Interviewer: What is the target, and where is the site?

Designer: It is a Sel1 repeat family protein from Linnemannia hyalina, possibly just one domain. The site is mostly helical, with exposed phenylalanines bordered by charged residues. Every structure and outcome here comes from a model's prediction, not from measurement.

Interviewer: The target sequence is: MRNGGDYLEQDYSKALQWYLKASDAGNASAMFNIGFMYDDGRGVEQDAGKAMDWCLKASDSGDARAMFNIGFMYRIGRGVEQDDGKAMEWYTKARSAELAGVTA

The starting binder, a nanobody, is: QVQLVESGGGLVQAGGSLRLSCAASGFTSNDWLVWWYRQAPGKEREWVAAINDEGDLTWYADSVKGRFTISRDNAKNTVYLQMNSLKPEDTAVYYCNVLYKESADRTGRYWGQGTQVTVSA

The two are predicted to dock like this:
Amino acid sequence: MRNGGDYLEQDYSKALQWYLKASDAGNASAMFNIGFMYDDGRGVEQDAGKAMDWCLKASDSGDARAMFNIGFMYRIGRGVEQDDGKAMEWYTKARSAELAGVTA
Amino acid sequence: QVQLVESGGGLVQAGGSLRLSCAASGFTSNDWLVWWYRQAPGKEREWVAAINDEGDLTWYADSVKGRFTISRDNAKNTVYLQMNSLKPEDTAVYYCNVLYKESADRTGRYWGQGTQVTVSA
Repeated sequence: MRNGGDYLEQDYSKALQWYLKASDAGNASAMFNIGFMYDDGRGVEQDAGKAMDWCLKASDSGDARAMFNIGFMYRIGRGVEQDDGKAMEWYTKARSAELAGVTA
Repeated sequence: QVQLVESGGGLVQAGGSLRLSCAASGFTSNDWLVWWYRQAPGKEREWVAAINDEGDLTWYADSVKGRFTISRDNAKNTVYLQMNSLKPEDTAVYYCNVLYKESADRTGRYWGQGTQVTVSA
């Protein structure tokens, strides 16, 4: 307990269960949050490869944060082999998705 | 040794402004991505803003668009979150979270202890 109550491992497990249900219903934000939990190792054992897999799912569902994160993961070679060309492609996707959200 | 220190939090009246800083030490390159997130008591983590390593791509949560601006000064290894038009619902502990490439074969994720922001009605 440190920041407003539910910091315990049990609380991360509850969050994961909720995110998994929301993901099954197509919630892109939940997919992104699962990916970040794997990258942090909170509620699950840390795994950058699984983090990338979940970020890809979120991206496929339109989450611009996921596109942003995938771009940087390629930039530095986390969870994937480093590839600056792919990083640029994903940054371009993220920028385009952010602009589309602004015009709504 | 890599360290992150958040600062700039405090008590402010609704409508006011604060500028948060995330200062990194022990970084030898600009290969780092920064996320700001916040967590209020009894609530889930909320992602607020992000900025890429070059500073030319940003992201904002809908709840803060138009009010918050993220920026970075790579010469000072510092990222800022300018928060304007603050509302009581912005009250939370704010954290920066950094993904950093330490070497060709090593990456690491770092975060600070957070800085409290309290917005009174």

Numbering runs sequentially along each chain, without an antibody scheme. The first trial puts valine in place of Lys101, in the binder's CDR3 loop. What happens?

Designer: Lys101 lies against target Ile76 and hydrogen-bonds to Gln82. The variant is a far poorer predicted binder than the reference, meaning the best design so far. No reliable pose emerges. Valine probably lacks the reach and polar tip that suit this spot.

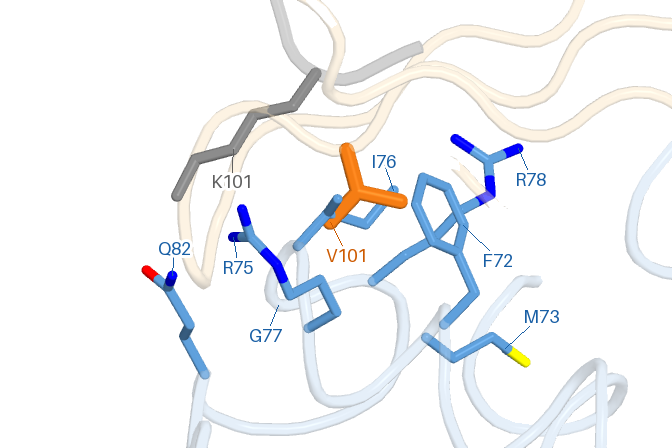
Valine in place of Lys101, overlaid on the earlier pose near target Ile76 and Gln82, with the old side chain gray, the new one orange and target residues blue. Here and below, any dashes link polar atoms that lie close in one sampled model; the description keeps to bonds found in a majority of the models.

Interviewer: What about tyrosine in place of Leu99, also in CDR3?

Designer: Leu99 touches target Phe72, Ile76 and Arg78. The mutation is predicted to be beneficial and joins the reference. Tyr99 keeps Ile76 and Arg78, meets Met73, and hydrogen-bonds to target Asp39 and Asn69. It likely helps by combining a packing surface with a hydroxyl that reaches polar partners.

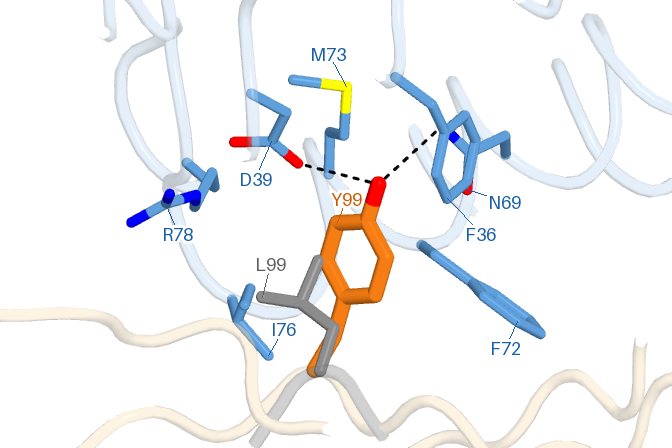
Tyrosine in place of Leu99, with target Asp39, Asn69, Met73, Ile76 and Arg78.

Interviewer: And glutamine in place of Lys101?

Designer: The lysine still contacts target Ile76 and Gln82. This is predicted to be strongly deleterious, and the binder's placement becomes uncertain. Glutamine can form hydrogen bonds, so polarity alone seems insufficient.

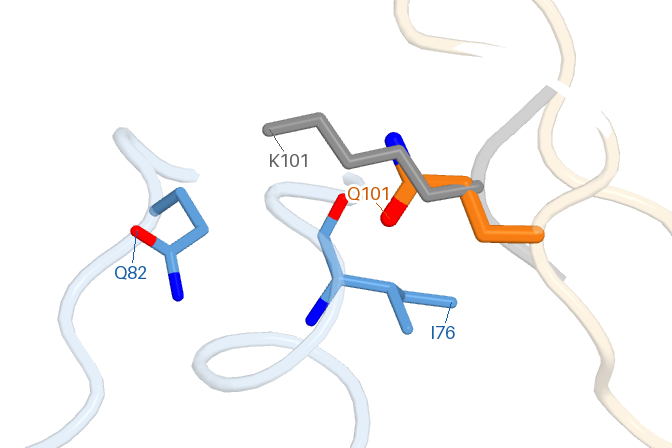
Glutamine in place of Lys101, with target Ile76 and Gln82.

Interviewer: The next trial combines valine in place of Leu33, valine in place of Ile51 and glutamate in place of Lys101. How does it fare?

Designer: Leu33, in CDR1, rests on target Phe72 and Arg75. Ile51, in CDR2, grazes Phe72, and Lys101 meets Ile76 and Gln82. The combination is a much poorer predicted binder, with no dependable pose. Reversing the charge at 101 is a plausible cause, but this trial cannot separate the mutations.

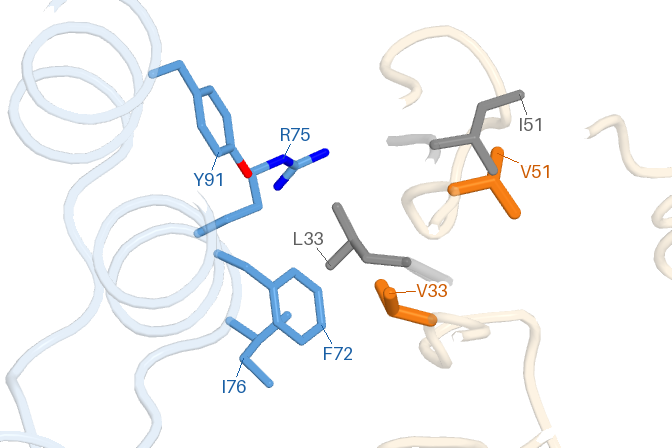
Valine in place of both Leu33 and Ile51, with target Phe72, Arg75, Ile76 and Tyr91.

Interviewer: What does arginine in place of Lys101 do?

Designer: It keeps a positive charge where lysine meets target Ile76 and Gln82. It is predicted to be harmful, though less so than valine or glutamine. Arg101 touches both residues but loses the hydrogen bond, and binder Arg45 loses its salt bridge to target Asp40. A long, positive side chain may preserve the pose, with lysine's smaller tip fitting better.

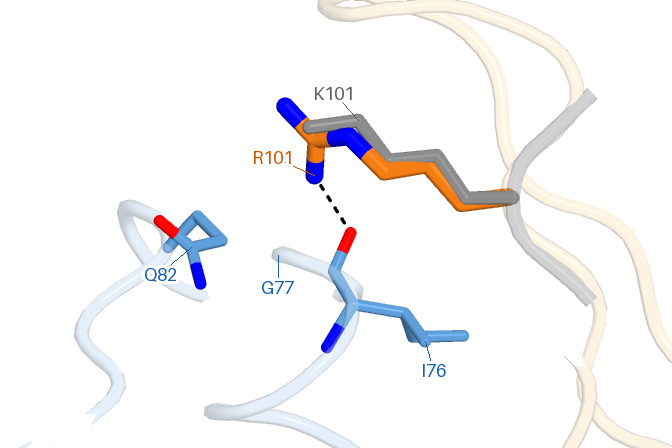
Arginine in place of Lys101, with target Ile76, Gly77 and Gln82.

Interviewer: And tryptophan in place of Lys101?

Designer: Again the lysine's partners are target Ile76 and Gln82. The result is a far poorer predicted binder that cannot be placed with confidence. A rigid, uncharged ring apparently cannot stand in for a flexible chain ending in an amine.

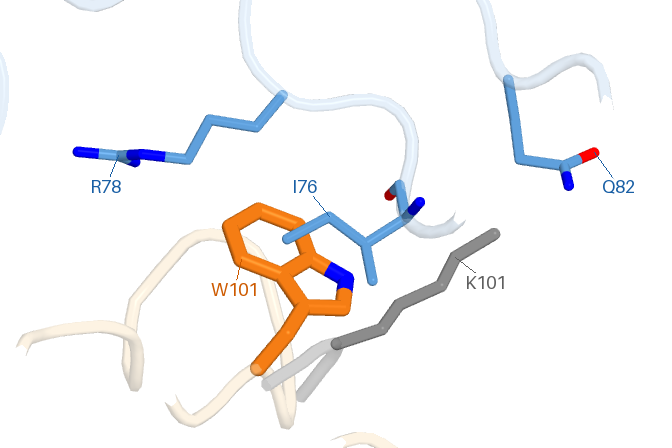
Tryptophan in place of Lys101, with target Ile76, Arg78 and Gln82.

Interviewer: In CDR2, what comes of lysine in place of Asn52?

Designer: Asn52 only brushes target Phe72. The mutation is predicted to be very harmful. Lys52 reaches target Phe68 and Tyr91, the pose shifts, and binder Trp35 loses its hydrogen bond to Asn69 and its packing against Phe72. The larger residue may gain contacts by pulling its neighbors out of position.

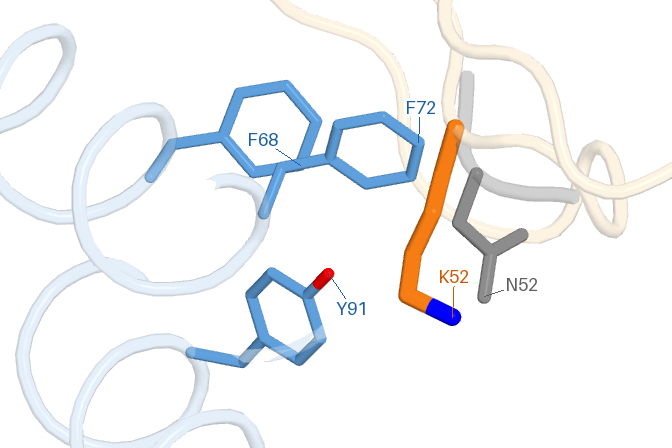
Lysine in place of Asn52, with target Phe68, Phe72 and Tyr91.

Interviewer: How about aspartate in place of Ala50, glutamate in place of Tyr100 and serine in place of Thr107 together?

Designer: Ala50, in CDR2, sits against target Phe72. In CDR3, Tyr100 skims Ile76, while Thr107 touches Ile76 and Arg78, with a backbone hydrogen bond to the latter. The set is predicted to be strongly deleterious and leaves the pose unresolved. Burying a charge beside Phe72 could be costly, although no mutation is isolated.

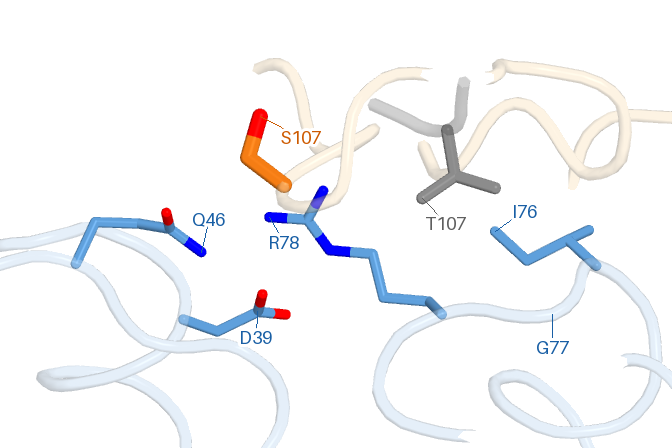
Serine in place of Thr107, overlaid on the earlier pose near target Ile76, Gly77 and Arg78.

Interviewer: What happens with isoleucine in place of Leu33?

Designer: Leu33 contacts target Phe72 and Arg75. Its isomer gives a much poorer predicted binder. Ile33 touches Phe68 and Phe72, while binder Trp35 and Tyr99 both lose hydrogen bonds to target Asn69. Branching next to the backbone may disturb how these neighboring rings settle.

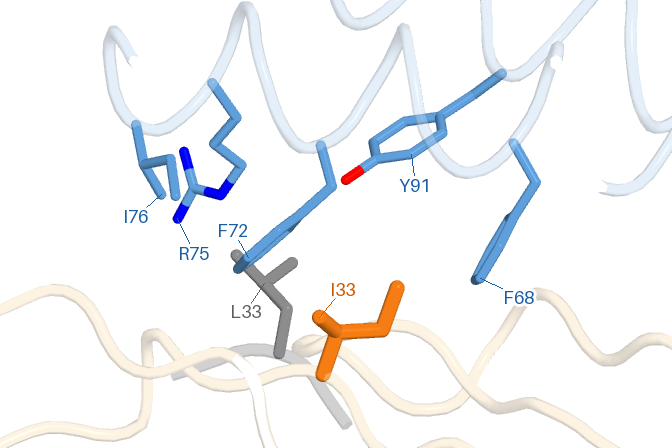
Isoleucine in place of Leu33, with target Phe68, Phe72 and Arg75.

Interviewer: And valine in place of Ile51, by itself?

Designer: Ile51 has only glancing contact with target Phe72. The mutation is predicted to be harmful. Valine touches Phe72 just as lightly, and the contacts do not explain the decline.

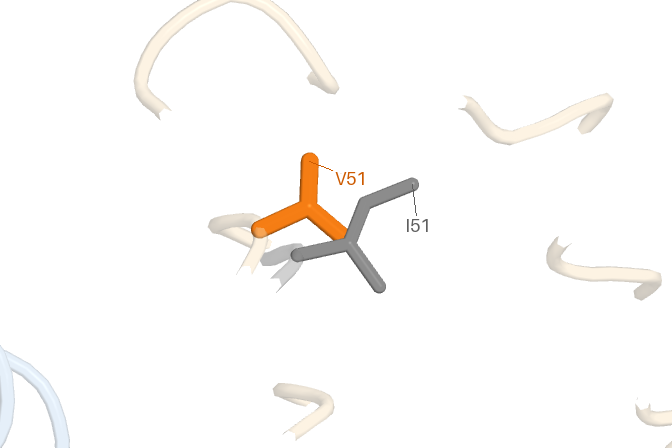
Valine in place of Ile51, with no target residue near enough to draw.

Interviewer: What about tyrosine in place of Asn97, in CDR3?

Designer: Asn97 has no consistent target contact in the reference. This variant is a far poorer predicted binder, without a trustworthy pose. There may be too little room for a ring, but no contacts confirm that.

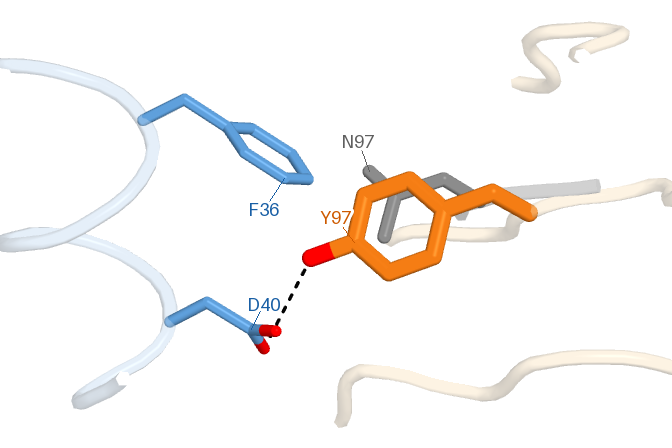
Tyrosine in place of Asn97, with target Phe36 and Asp40.

Interviewer: Next come isoleucine in place of Leu33, phenylalanine in place of Tyr99 and lysine in place of Arg109. What is their joint effect?

Designer: Leu33 meets target Phe72 and Arg75, and Tyr99 hydrogen-bonds to Asp39 and Asn69. Arg109, in CDR3, hydrogen-bonds to the backbone of target Phe36 and forms salt bridges with Asp39 and Asp40. Together the mutations are predicted to be very harmful, and no clear pose remains. Losing the hydroxyl and arginine's branched tip may matter, but Ile33 is already very damaging alone.

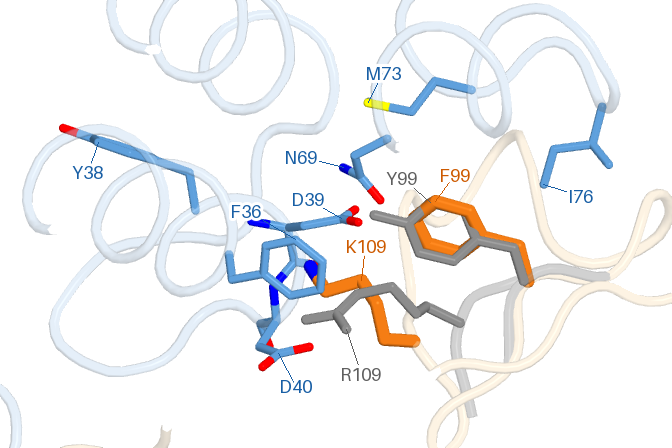
Phenylalanine in place of Tyr99 and lysine in place of Arg109, overlaid on the earlier pose near target Phe36, Asp39, Asp40 and Asn69.

Interviewer: And isoleucine in place of Val34, in CDR1?

Designer: Val34 scarcely reaches target Phe72. The mutation is predicted to be strongly deleterious, with the binder's position left uncertain. Target contacts do not account for this; perhaps the extra carbon crowds the nanobody's own core.

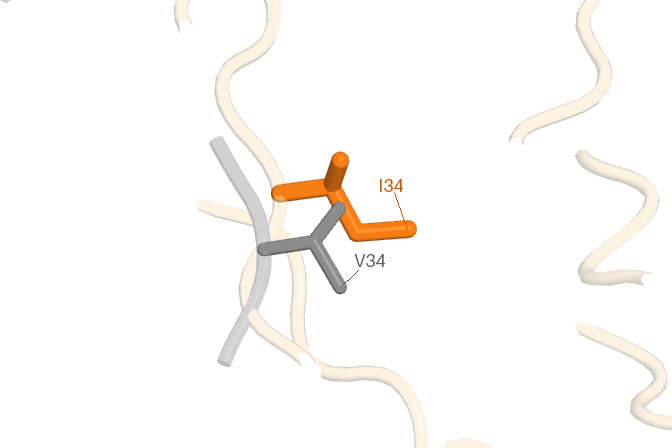
Isoleucine in place of Val34, with no target residue near enough to draw.

Interviewer: What does isoleucine in place of Asp31 do in that same loop?

Designer: Asp31 forms a salt bridge with target Arg75. The variant is a better predicted binder and becomes the reference. Ile31 lies against Arg75, and binder Tyr99 and Trp111 gain packing against target Asp39 and Asp40, respectively, although Lys101 loses its hydrogen bond to Gln82. Salt bridges exposed to water often contribute little, so nonpolar contact with the arginine may be worth more.

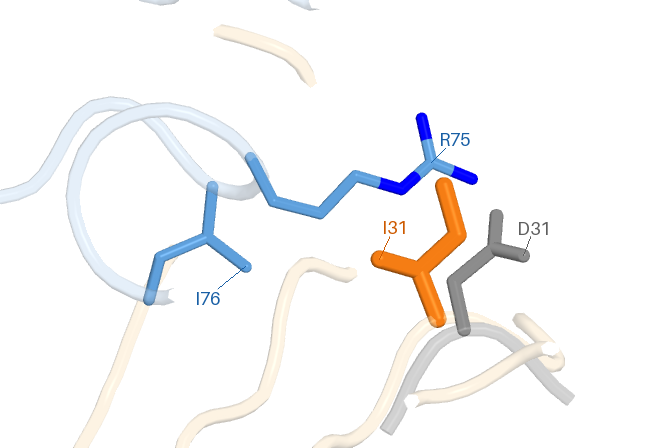
Isoleucine in place of Asp31, with target Arg75 and Ile76.

Interviewer: How do tyrosine in place of Leu33, glutamine in place of Glu54 and isoleucine in place of Leu57 fare together?

Designer: Leu33 touches target Phe72 and Arg75. In CDR2, Glu54 has no lasting contact, and Leu57 rests on target Phe68 and Tyr91. The combination is predicted to be helpful, and all three enter the reference. Tyr33 covers target Phe72, Met73 and Ile76, Gln54 grazes Arg75, and Ile57 adds Phe72. Binder Asn52 also settles against Phe72 and Glu44 hydrogen-bonds to target Tyr19, while Tyr99 loses its hydrogen bonds. Fuller packing around Phe72 may outweigh that loss, but no single mutation can take the credit.

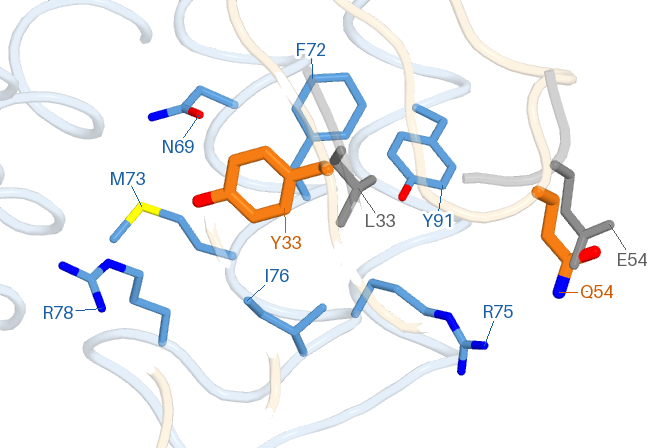
Tyrosine in place of Leu33 and glutamine in place of Glu54, with target Phe72, Met73, Arg75 and Ile76.

Interviewer: And isoleucine in place of Asn52?

Designer: Asn52 now lies against target Phe72. Replacing it gives a much poorer predicted binder. Ile52 contacts target Phe68 and Tyr91, the binder moves, and Tyr33 loses Met73 and Ile76. As with lysine, drawing this position toward those rings seems to cost better contacts elsewhere.

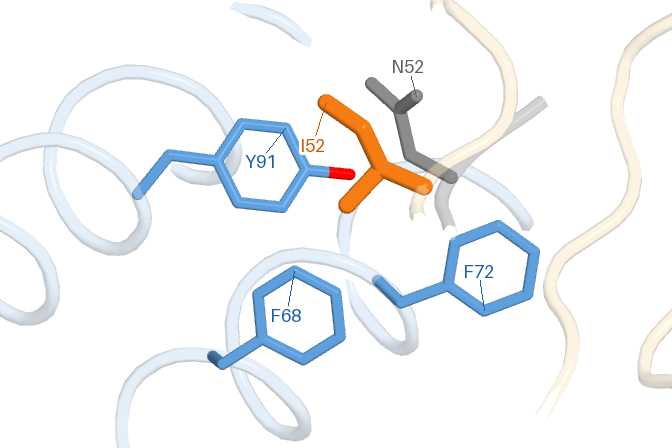
Isoleucine in place of Asn52, with target Phe68, Phe72 and Tyr91.

Interviewer: Which design is best overall?

Designer: The one carrying Ile31, Tyr33, Gln54, Ile57 and Tyr99. It is a far better predicted binder than the start, with a confidently modelled interface.

Its sequence is: QVQLVESGGGLVQAGGSLRLSCAASGFTSNIWYVWWYRQAPGKEREWVAAINDQGDITWYADSVKGRFTISRDNAKNTVYLQMNSLKPEDTAVYYCNVYYKESADRTGRYWGQGTQVTVSA

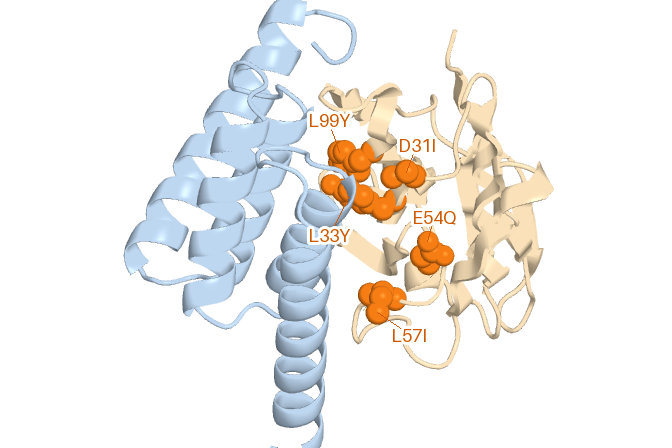
The whole final complex, with the target pale blue, the binder pale orange and side chains that differ from the start as orange spheres.

Interviewer: So what does this target want from a binder?

Designer: The predictions favor broad nonpolar coverage of target Phe68, Phe72 and Ile76. On the binder, that means isoleucine at 31 and, supported only as a set with Gln54, tyrosine at 33 and isoleucine at 57. Tyrosine is preferred to leucine at 99, where it ends up against target Phe36, Asp39 and Arg78. Lysine at 101, spanning target Ile76 and Gln82, outperforms every replacement tried.

Binder Trp35, Trp47 and Trp59 together cover target Phe32, Phe36, Phe68 and Phe72, though no trial tests them. Around them, complementary charges pair binder Arg45 and Arg109 with target Asp40, Asp53 with target Arg75, and Lys65 with target Glu98.

The predictions disfavor lysine or isoleucine at binder position 52, tyrosine at 97, and even modest swaps such as isoleucine at 33 or 34 and valine at 51. A residue that hardly meets the target is not necessarily free to change, and new contacts appear to help only when the overall pose holds.